A binder for this two-component system response regulator from Planctomycetota faces a mixed surface. Aromatic and aliphatic side chains lie among acidic and basic ones, spread over helices and loops, so covering the greasy parts risks cutting the charged parts off from water. The binder here is a 65-residue minibinder that meets the site mainly with its second and third helices. Every structure and binding effect described is a computer prediction, not a measurement.

Target sequence: MNSKKILIIDDEPDILWLTSLMLGKAGYEILTADSGRDVFEIIQNQKPDLLLIDLILPVIYGNWLCKQIKSSEEFKHIPIILFTAYHDIMTAEKAKSLGADGFITKPFEAKELIAKIDNILSESAAL

Starting binder: PTIRDLLKEFYEALKQAKTVEELKEARRRFTRRVKENGFELNEGEKENAIFLYDFFVSRVRELQQ

The predicted pose of the binder on its target:
């Protein structure tokens, strides 16, 4: 049985590493990117089952990246969870308007992240 | 220094921090020193790192109310 593959896109190296430890311990295979620049190439070559995208990335805002992925016939099926550290309140309605399937605020506990991913992946697998 | 020393330092820094920025600095320092020393964590060390990350989250929430 193959583990699910998660791509994490965040420009903070410590967050990438600690989140990879959390999700690896939960049994996921992890890919990382520190910017939005190569994300389409990574998705095409590695075919992740879910994306975690930071809203603030160098050069490219995560909301723009999310919209580009969701506009692609090839990739629009991949669920996206947005990370946010903004003090503005992120709501499910706002995340949906950005094209995302969910959101989580930083800082998040390991259990909160894992539960969000599990729930979204189980809903996607229902097709 | 061992990975156990780095875990202990991370815990102590999280306990002593008085601001969210100090908490973030402790997190960044720990991660940087693990990488710089080329440590590969075993399963118990990974569990400890995740536990300390959750402690970091609790300290941030405590300082923010």
């Amino acid at each position: 049985m193959n583990s699910k593959k998660i791509l994490i896109i965040d420009d903070e190296p410590d967050i990438l590493w600690l989140t990879s430890l959390m999700l690896g311990k939960a049994g996921y295979e992890i890919l990382t990117a520190d910017s939005g620049r190569d994300v389409f190439e990574i998705i095409q070559n590695q075919k992740p089952d879910l994306l975690l995208i930071d809203l603030i990335l160098p050069v490219i805002y995560g909301n723009w990246l999310c919209k580009q992925i969701k506009s692609s016939e090839e990739f629009k099926h991949i669920p996206i969870i947005l990370f946010t550290a903004y003090h503005d309140i992120m709501t499910a309605e706002k995340a949906k308007s950005l094209g995302a399937d969910g959101f989580i605020t930083k800082p998040f506990e390991a259990k909160e992240l894992i539960a969000k991913i599990d729930n979204i992946l189980s809903e996607s697998a229902a097709l | 220094p061992t990975i156990r020393d780095l875990l202990k330092e991370f815990y102590e820094a999280l306990k002593q921090a008085k601001t969210v920025e100090e908490l973030k600095e402790a997190r960044r320092r720990f991660t940087r020193r693990v990488k710089e020393n080329g440590f590969e964590l075993n399963e118990g060390e990974k569990e400890n790192a995740i536990f300390l990350y959750d402690f970091f989250v609790s300290r941030v929430r405590e300082l923010q109310q």

Each variant makes one change to the current lead, which at first is the starting binder.

## Variant 1: F30W

Does F30W, in the binder's helix 2, raise binding?

Result: It doesn't; predicted binding is flat. Tryptophan rests against the target's Trp17, as phenylalanine does, and the binder's Thr31 picks up the target's Leu18. The larger ring brings no clear benefit, so Phe30 stays.

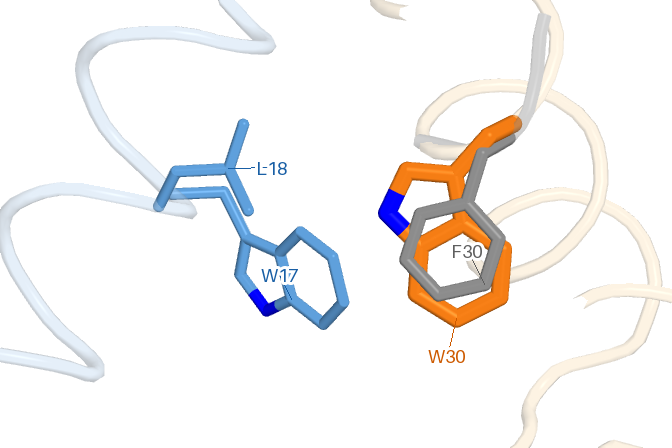
F30W beside the target's Trp17 and Leu18, with the old side chain gray, the new one orange and target residues blue. In every panel, a dashed line is a polar contact in that particular model; the discussion ignores those that don't recur across predictions.

## Variant 2: F30I

Would you expect F30I to loosen the binder's hold?

Result: Yes, the predicted hold loosens, and the change is dropped. No reliable bound structure emerges, so the new contacts are unknown. Since both aromatic residues work, a flat ring may fit beside the target's Trp17 better than a branched chain.

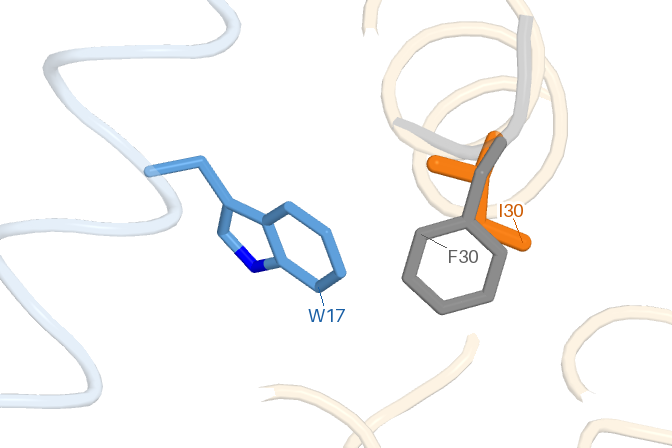
F30I beside the target's Trp17.

## Variant 3: V57F

How would you describe the impact of V57F, in helix 3?

Result: Negative, most likely, so Val57 stays. Valine sits against the target's loop residues Pro107, Phe108 and Glu109. With phenylalanine the binder cannot be placed with confidence, perhaps because the ring is too bulky for that spot.

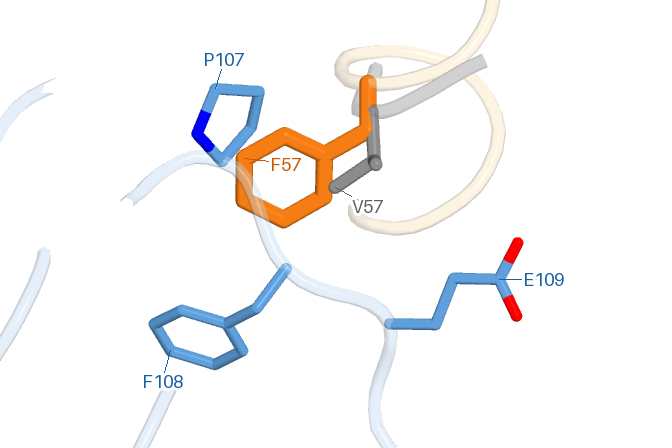
V57F with the target's Pro107, Phe108 and Glu109.

## Variant 4: A49Y

Say whether A49Y, in helix 3, raises binding.

Result: It doesn't; computed binding is about the same, and Ala49 remains. Alanine only grazes the target's Leu21, whereas tyrosine reaches Trp17, Leu18 and Leu21. However, the binder's Glu43 loses its salt bridge to Lys25 and its Asp54 leaves Glu109, which may cancel the gain.

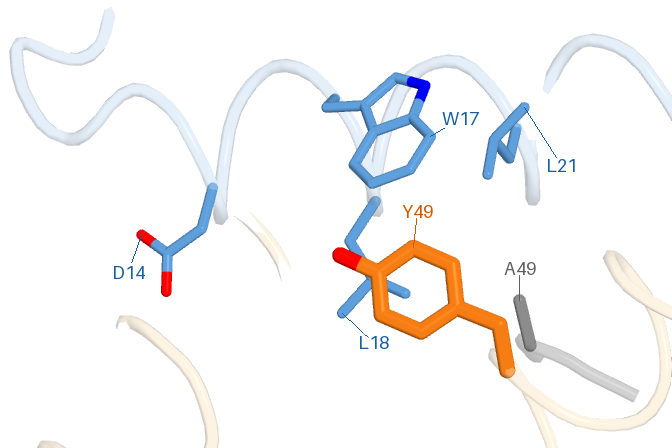
A49Y with the target's Asp14, Trp17, Leu18 and Leu21.

## Variant 5: T31V

Would you expect T31V, in helix 2, to loosen the hold?

Result: No, it is predicted to tighten it greatly, and this variant becomes the current lead. Valine keeps threonine's contacts with the target's Asp14 and Trp17 and adds Leu18, while the binder's Lys35 also settles on Trp17. Swapping a hydroxyl for a methyl preserves the shape and probably avoids burying a polar group against greasy neighbors.

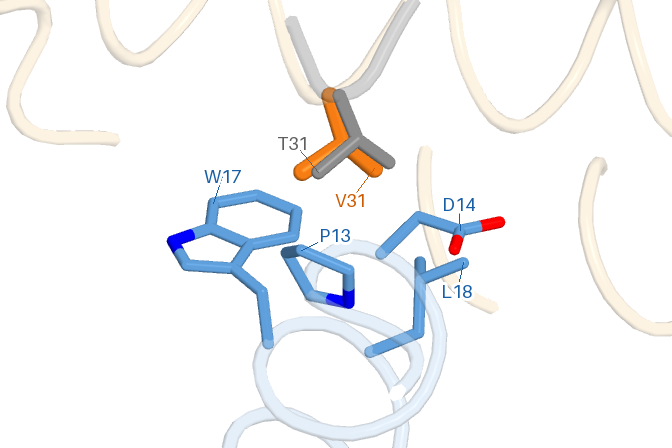
T31V with the target's Pro13, Asp14, Trp17 and Leu18.

## Variant 6: I50Y

What impact does I50Y, in helix 3, have on binding?

Result: Strongly negative, most likely, and the lead stands. Isoleucine nestles against the target's Leu21, Met22 and Lys25. Tyrosine yields no trustworthy complex; a plausible reason is that its ring cannot fit between the two helices.

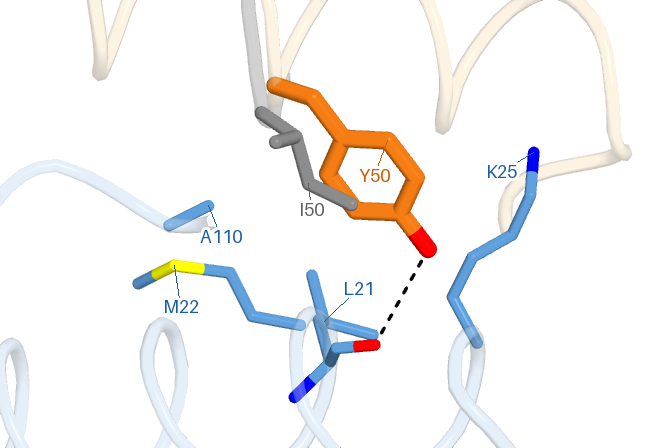
I50Y with the target's Leu21, Met22, Lys25 and Ala110.

## Variant 7: I50V

Does I50V raise binding?

Result: It doesn't; it lowers predicted binding sharply, so Ile50 stays. Valine, one carbon smaller, still touches the target's Leu21 and Met22 but misses Lys25, and the binder's Tyr53 stops packing against Phe108. With both a larger and a smaller residue faring poorly, this position appears to need a close fit.

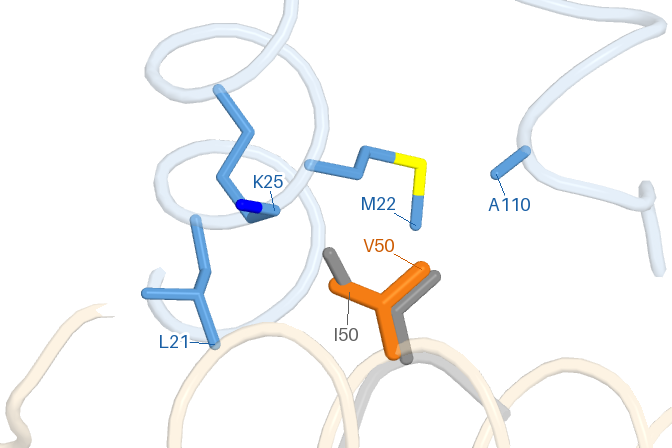
I50V with the target's Leu21, Met22, Lys25 and Ala110.

## Variant 8: E47D

Would you expect E47D, in helix 3, to loosen the hold?

Result: No, the modelled hold tightens, making this the current lead, with Val31 and Asp47. Glutamate both lies against the target's Lys25 and forms a salt bridge with it; aspartate keeps only the bridge. The contacts do not explain the gain, though a shorter chain may lose less freedom on pairing.

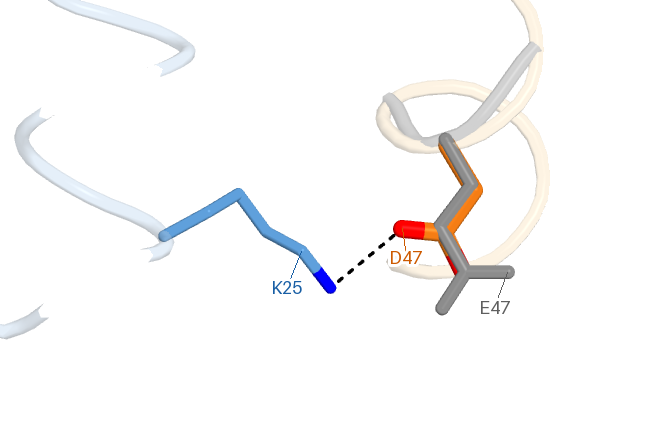
E47D beside the target's Lys25.

## Variant 9: R27L

How would you describe the impact of R27L, in helix 2?

Result: Very negative, most likely, and Arg27 is kept. Arginine bridges to the target's Glu12 and Asp14 while lying along Asp14, Ile15 and Leu18. Leucine retains only Leu18, and the binder's Arg28 leaves Asp14. New contacts from the binder's Phe30 to Trp17 and Lys35 to the Pro13 backbone do not compensate, suggesting that this acidic patch needs a positive partner.

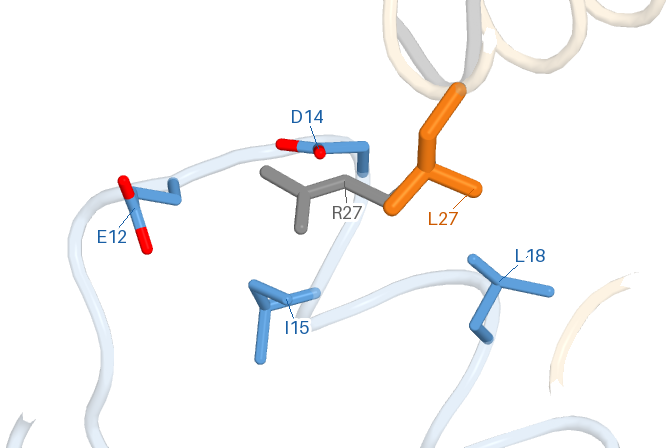
R27L with the target's Glu12, Asp14, Ile15 and Leu18.

## Variant 10: D54F

Say whether D54F, in helix 3, raises binding.

Result: It doesn't; predicted binding falls steeply, and the change is discarded. Both side chains touch the target's Glu109, but only aspartate can hydrogen-bond to the backbone of Ala110. The binder's Val57 also loses Glu109, although its Phe30 gains Trp17. Leaving that backbone group unpartnered is a likely cost.

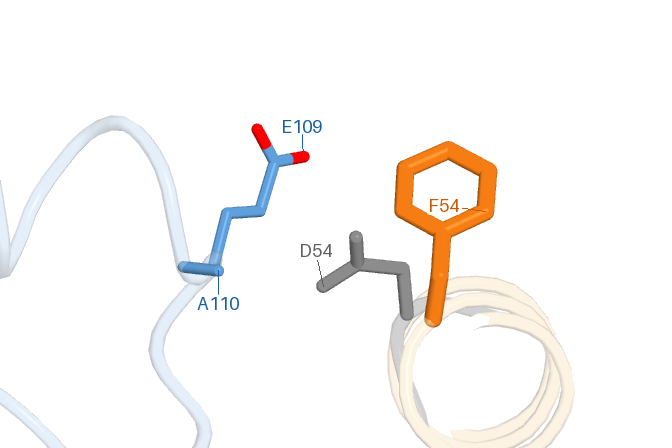
D54F with the target's Glu109 and Ala110.

## Variant 11: Y53L

Would you expect Y53L, in helix 3, to loosen the hold?

Result: Yes, it is predicted to loosen greatly, so Tyr53 stays. Tyrosine touches the target's Leu18, Met22 and Phe108 and hydrogen-bonds to the Phe108 backbone. Leucine keeps just Leu18 and Met22. Elsewhere, the binder's Phe30 gains Trp17, but its Arg27 loses Glu12 and Ile15, and its Arg61 loses a hydrogen bond to the Pro107 backbone. The tyrosine seems to help seat both helices.

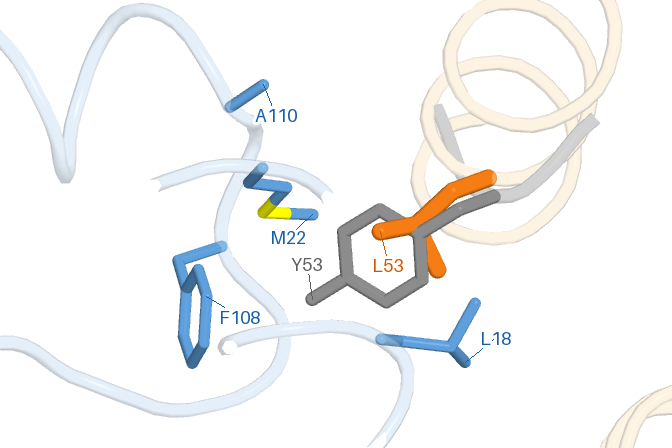
Y53L with the target's Leu18, Met22, Phe108 and Ala110.

## Variant 12: V31K

What is the impact of V31K on binding?

Result: Strongly negative, most likely, and the lead keeps Val31. Valine fits against the target's Asp14, Trp17 and Leu18, whereas lysine gives no dependable binding arrangement. Despite the nearby acid, a long, charged chain probably suits this largely nonpolar spot even less than threonine does.

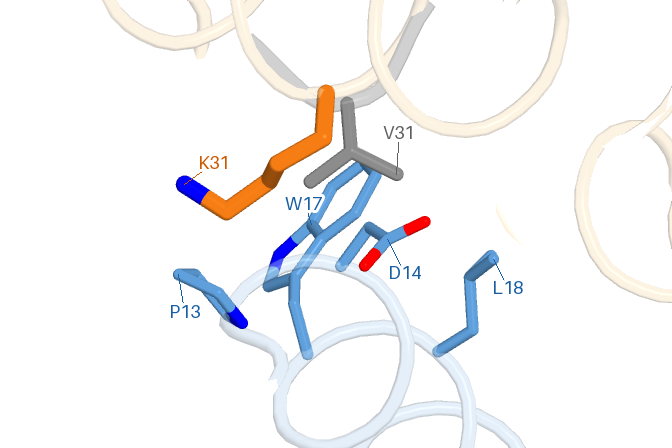
V31K with the target's Pro13, Asp14, Trp17 and Leu18.

## Variant 13: Y53F

Does Y53F raise binding?

Result: It doesn't; it lowers predicted binding, and the change is set aside. Without the hydroxyl, the ring still meets the target's Leu18 and Met22 but loses both the packing and the hydrogen bond to Phe108. The binder's Phe30 again gains Trp17. The setback is milder than with leucine, suggesting that ring and hydroxyl each contribute.

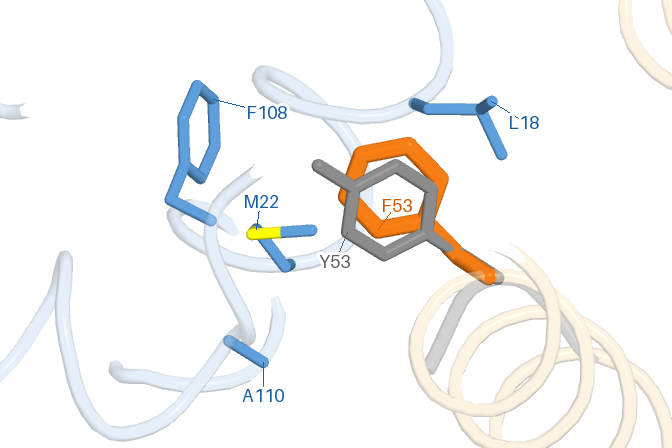
Y53F with the target's Leu18, Met22, Phe108 and Ala110.

## Variant 14: R28Y

Would you expect R28Y, in helix 2, to loosen the hold?

Result: No, the computed hold is essentially unchanged, and so the lead stands. Tyrosine keeps arginine's contact with the target's Asp14 but gives up the salt bridge to Glu12. That bridge appears dispensable, perhaps because the binder's Arg27 already serves these acids.

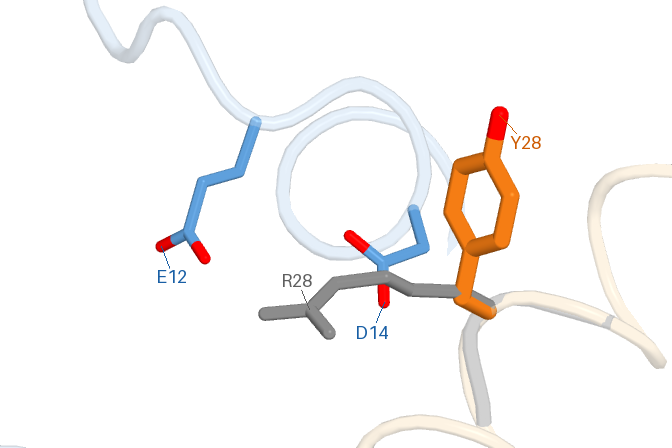
R28Y with the target's Glu12 and Asp14.

## Variant 15: K35L

How would you describe the impact of K35L, in helix 2?

Result: Positive, most likely, and Leu35 joins Val31 and Asp47 in the current lead. Both lysine and leucine lie against the target's Trp17, but leucine plausibly covers the ring better and brings no charge to it. The gain comes even though the binder's Arg27 loses its bridge to Glu12 and its Arg28 leaves Asp14.

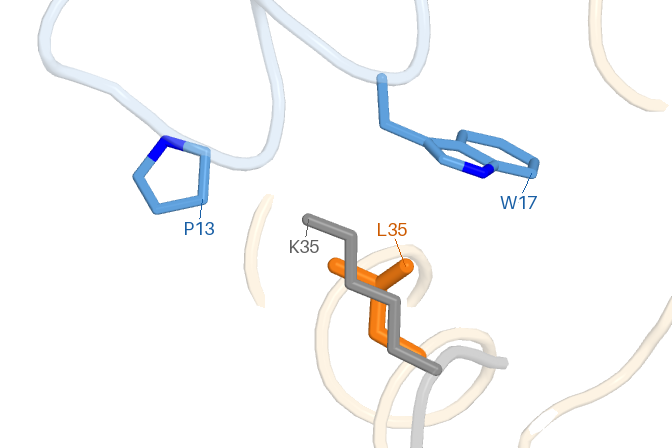
K35L with the target's Pro13 and Trp17.

## Variant 16: D54E

Say whether D54E raises binding.

Result: It doesn't; modelled binding is flat, so Asp54 remains. Unlike phenylalanine, glutamate preserves the hydrogen bond to the target's Ala110 backbone. It also touches Glu109, bringing like charges close, while the binder's Val57 loses that residue. The binder's Arg27 regains Glu12 and its Arg28 regains Asp14, so gains and losses may balance.

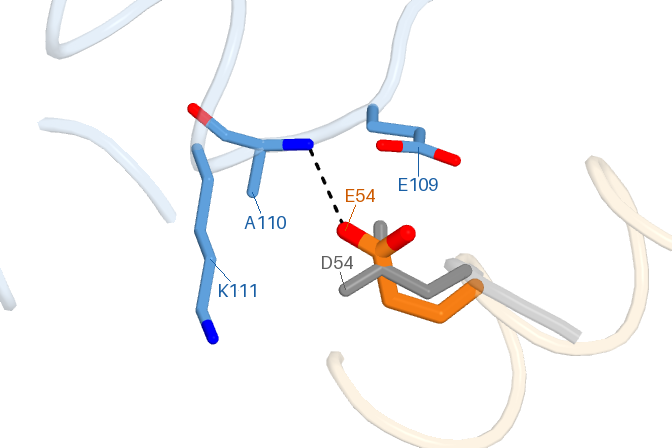
D54E with the target's Glu109, Ala110 and Lys111.

## Variant 17: K24E

Would you expect K24E, in helix 2, to loosen the hold?

Result: No, the predicted hold is about the same, and the change is not adopted. Neither lysine nor glutamate makes lasting contact with the target, which probably explains why reversing the charge matters so little. The only new contact is between the binder's Arg28 and the target's Asp14.

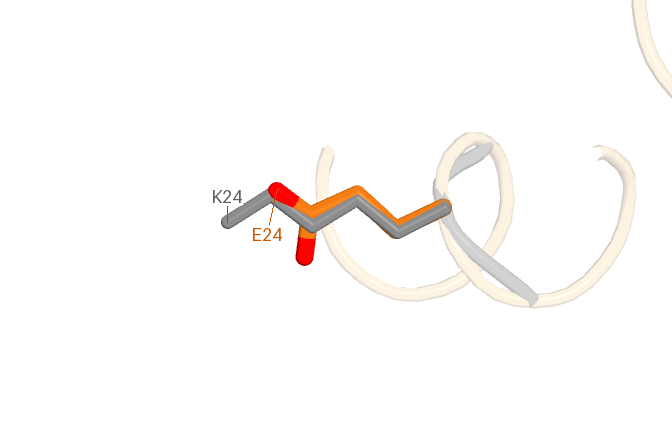
K24E, with no target residue close enough to be drawn.

## The final design

The best design overall carries T31V, E47D and K35L. It is predicted to bind far better than the starting binder, and its interface is modelled with confidence.

Final binder: PTIRDLLKEFYEALKQAKTVEELKEARRRFVRRVLENGFELNEGEKDNAIFLYDFFVSRVRELQQ

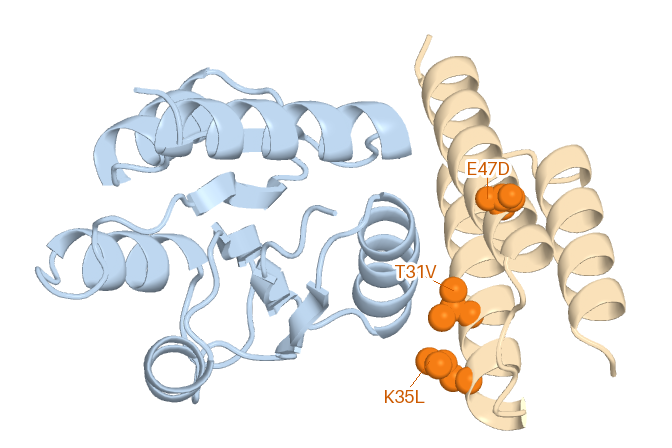
The final complex, with the target pale blue, the binder pale orange and the side chains that differ from the start as orange spheres.

## What this target wants

The predictions favor nonpolar cover for the target's Trp17 and Leu18: a compact valine at binder position 31, leucine at 35 and an aromatic ring at 30. Against the target's Leu21 and Met22, they favor isoleucine at binder position 50, with valine at 57 beside the Pro107 loop.

They also favor specific polar partners. The binder's Arg27 pairs with Asp14 and its Asp47 with Lys25, while its Tyr53 hydrogen-bonds to the Phe108 backbone and an acid at 54 to the Ala110 backbone. The binder's Arg61 bridges to Glu109 and Glu112, though no variant tests it.

The changes to avoid, by these predictions, are lysine at 31, isoleucine at 30, bulky rings at 50, 54 or 57, a shorter chain at 50, and loss of the charge at 27 or the hydroxyl at 53. Binder positions 24, 28 and 49 tolerate the changes tried, but gain nothing from them.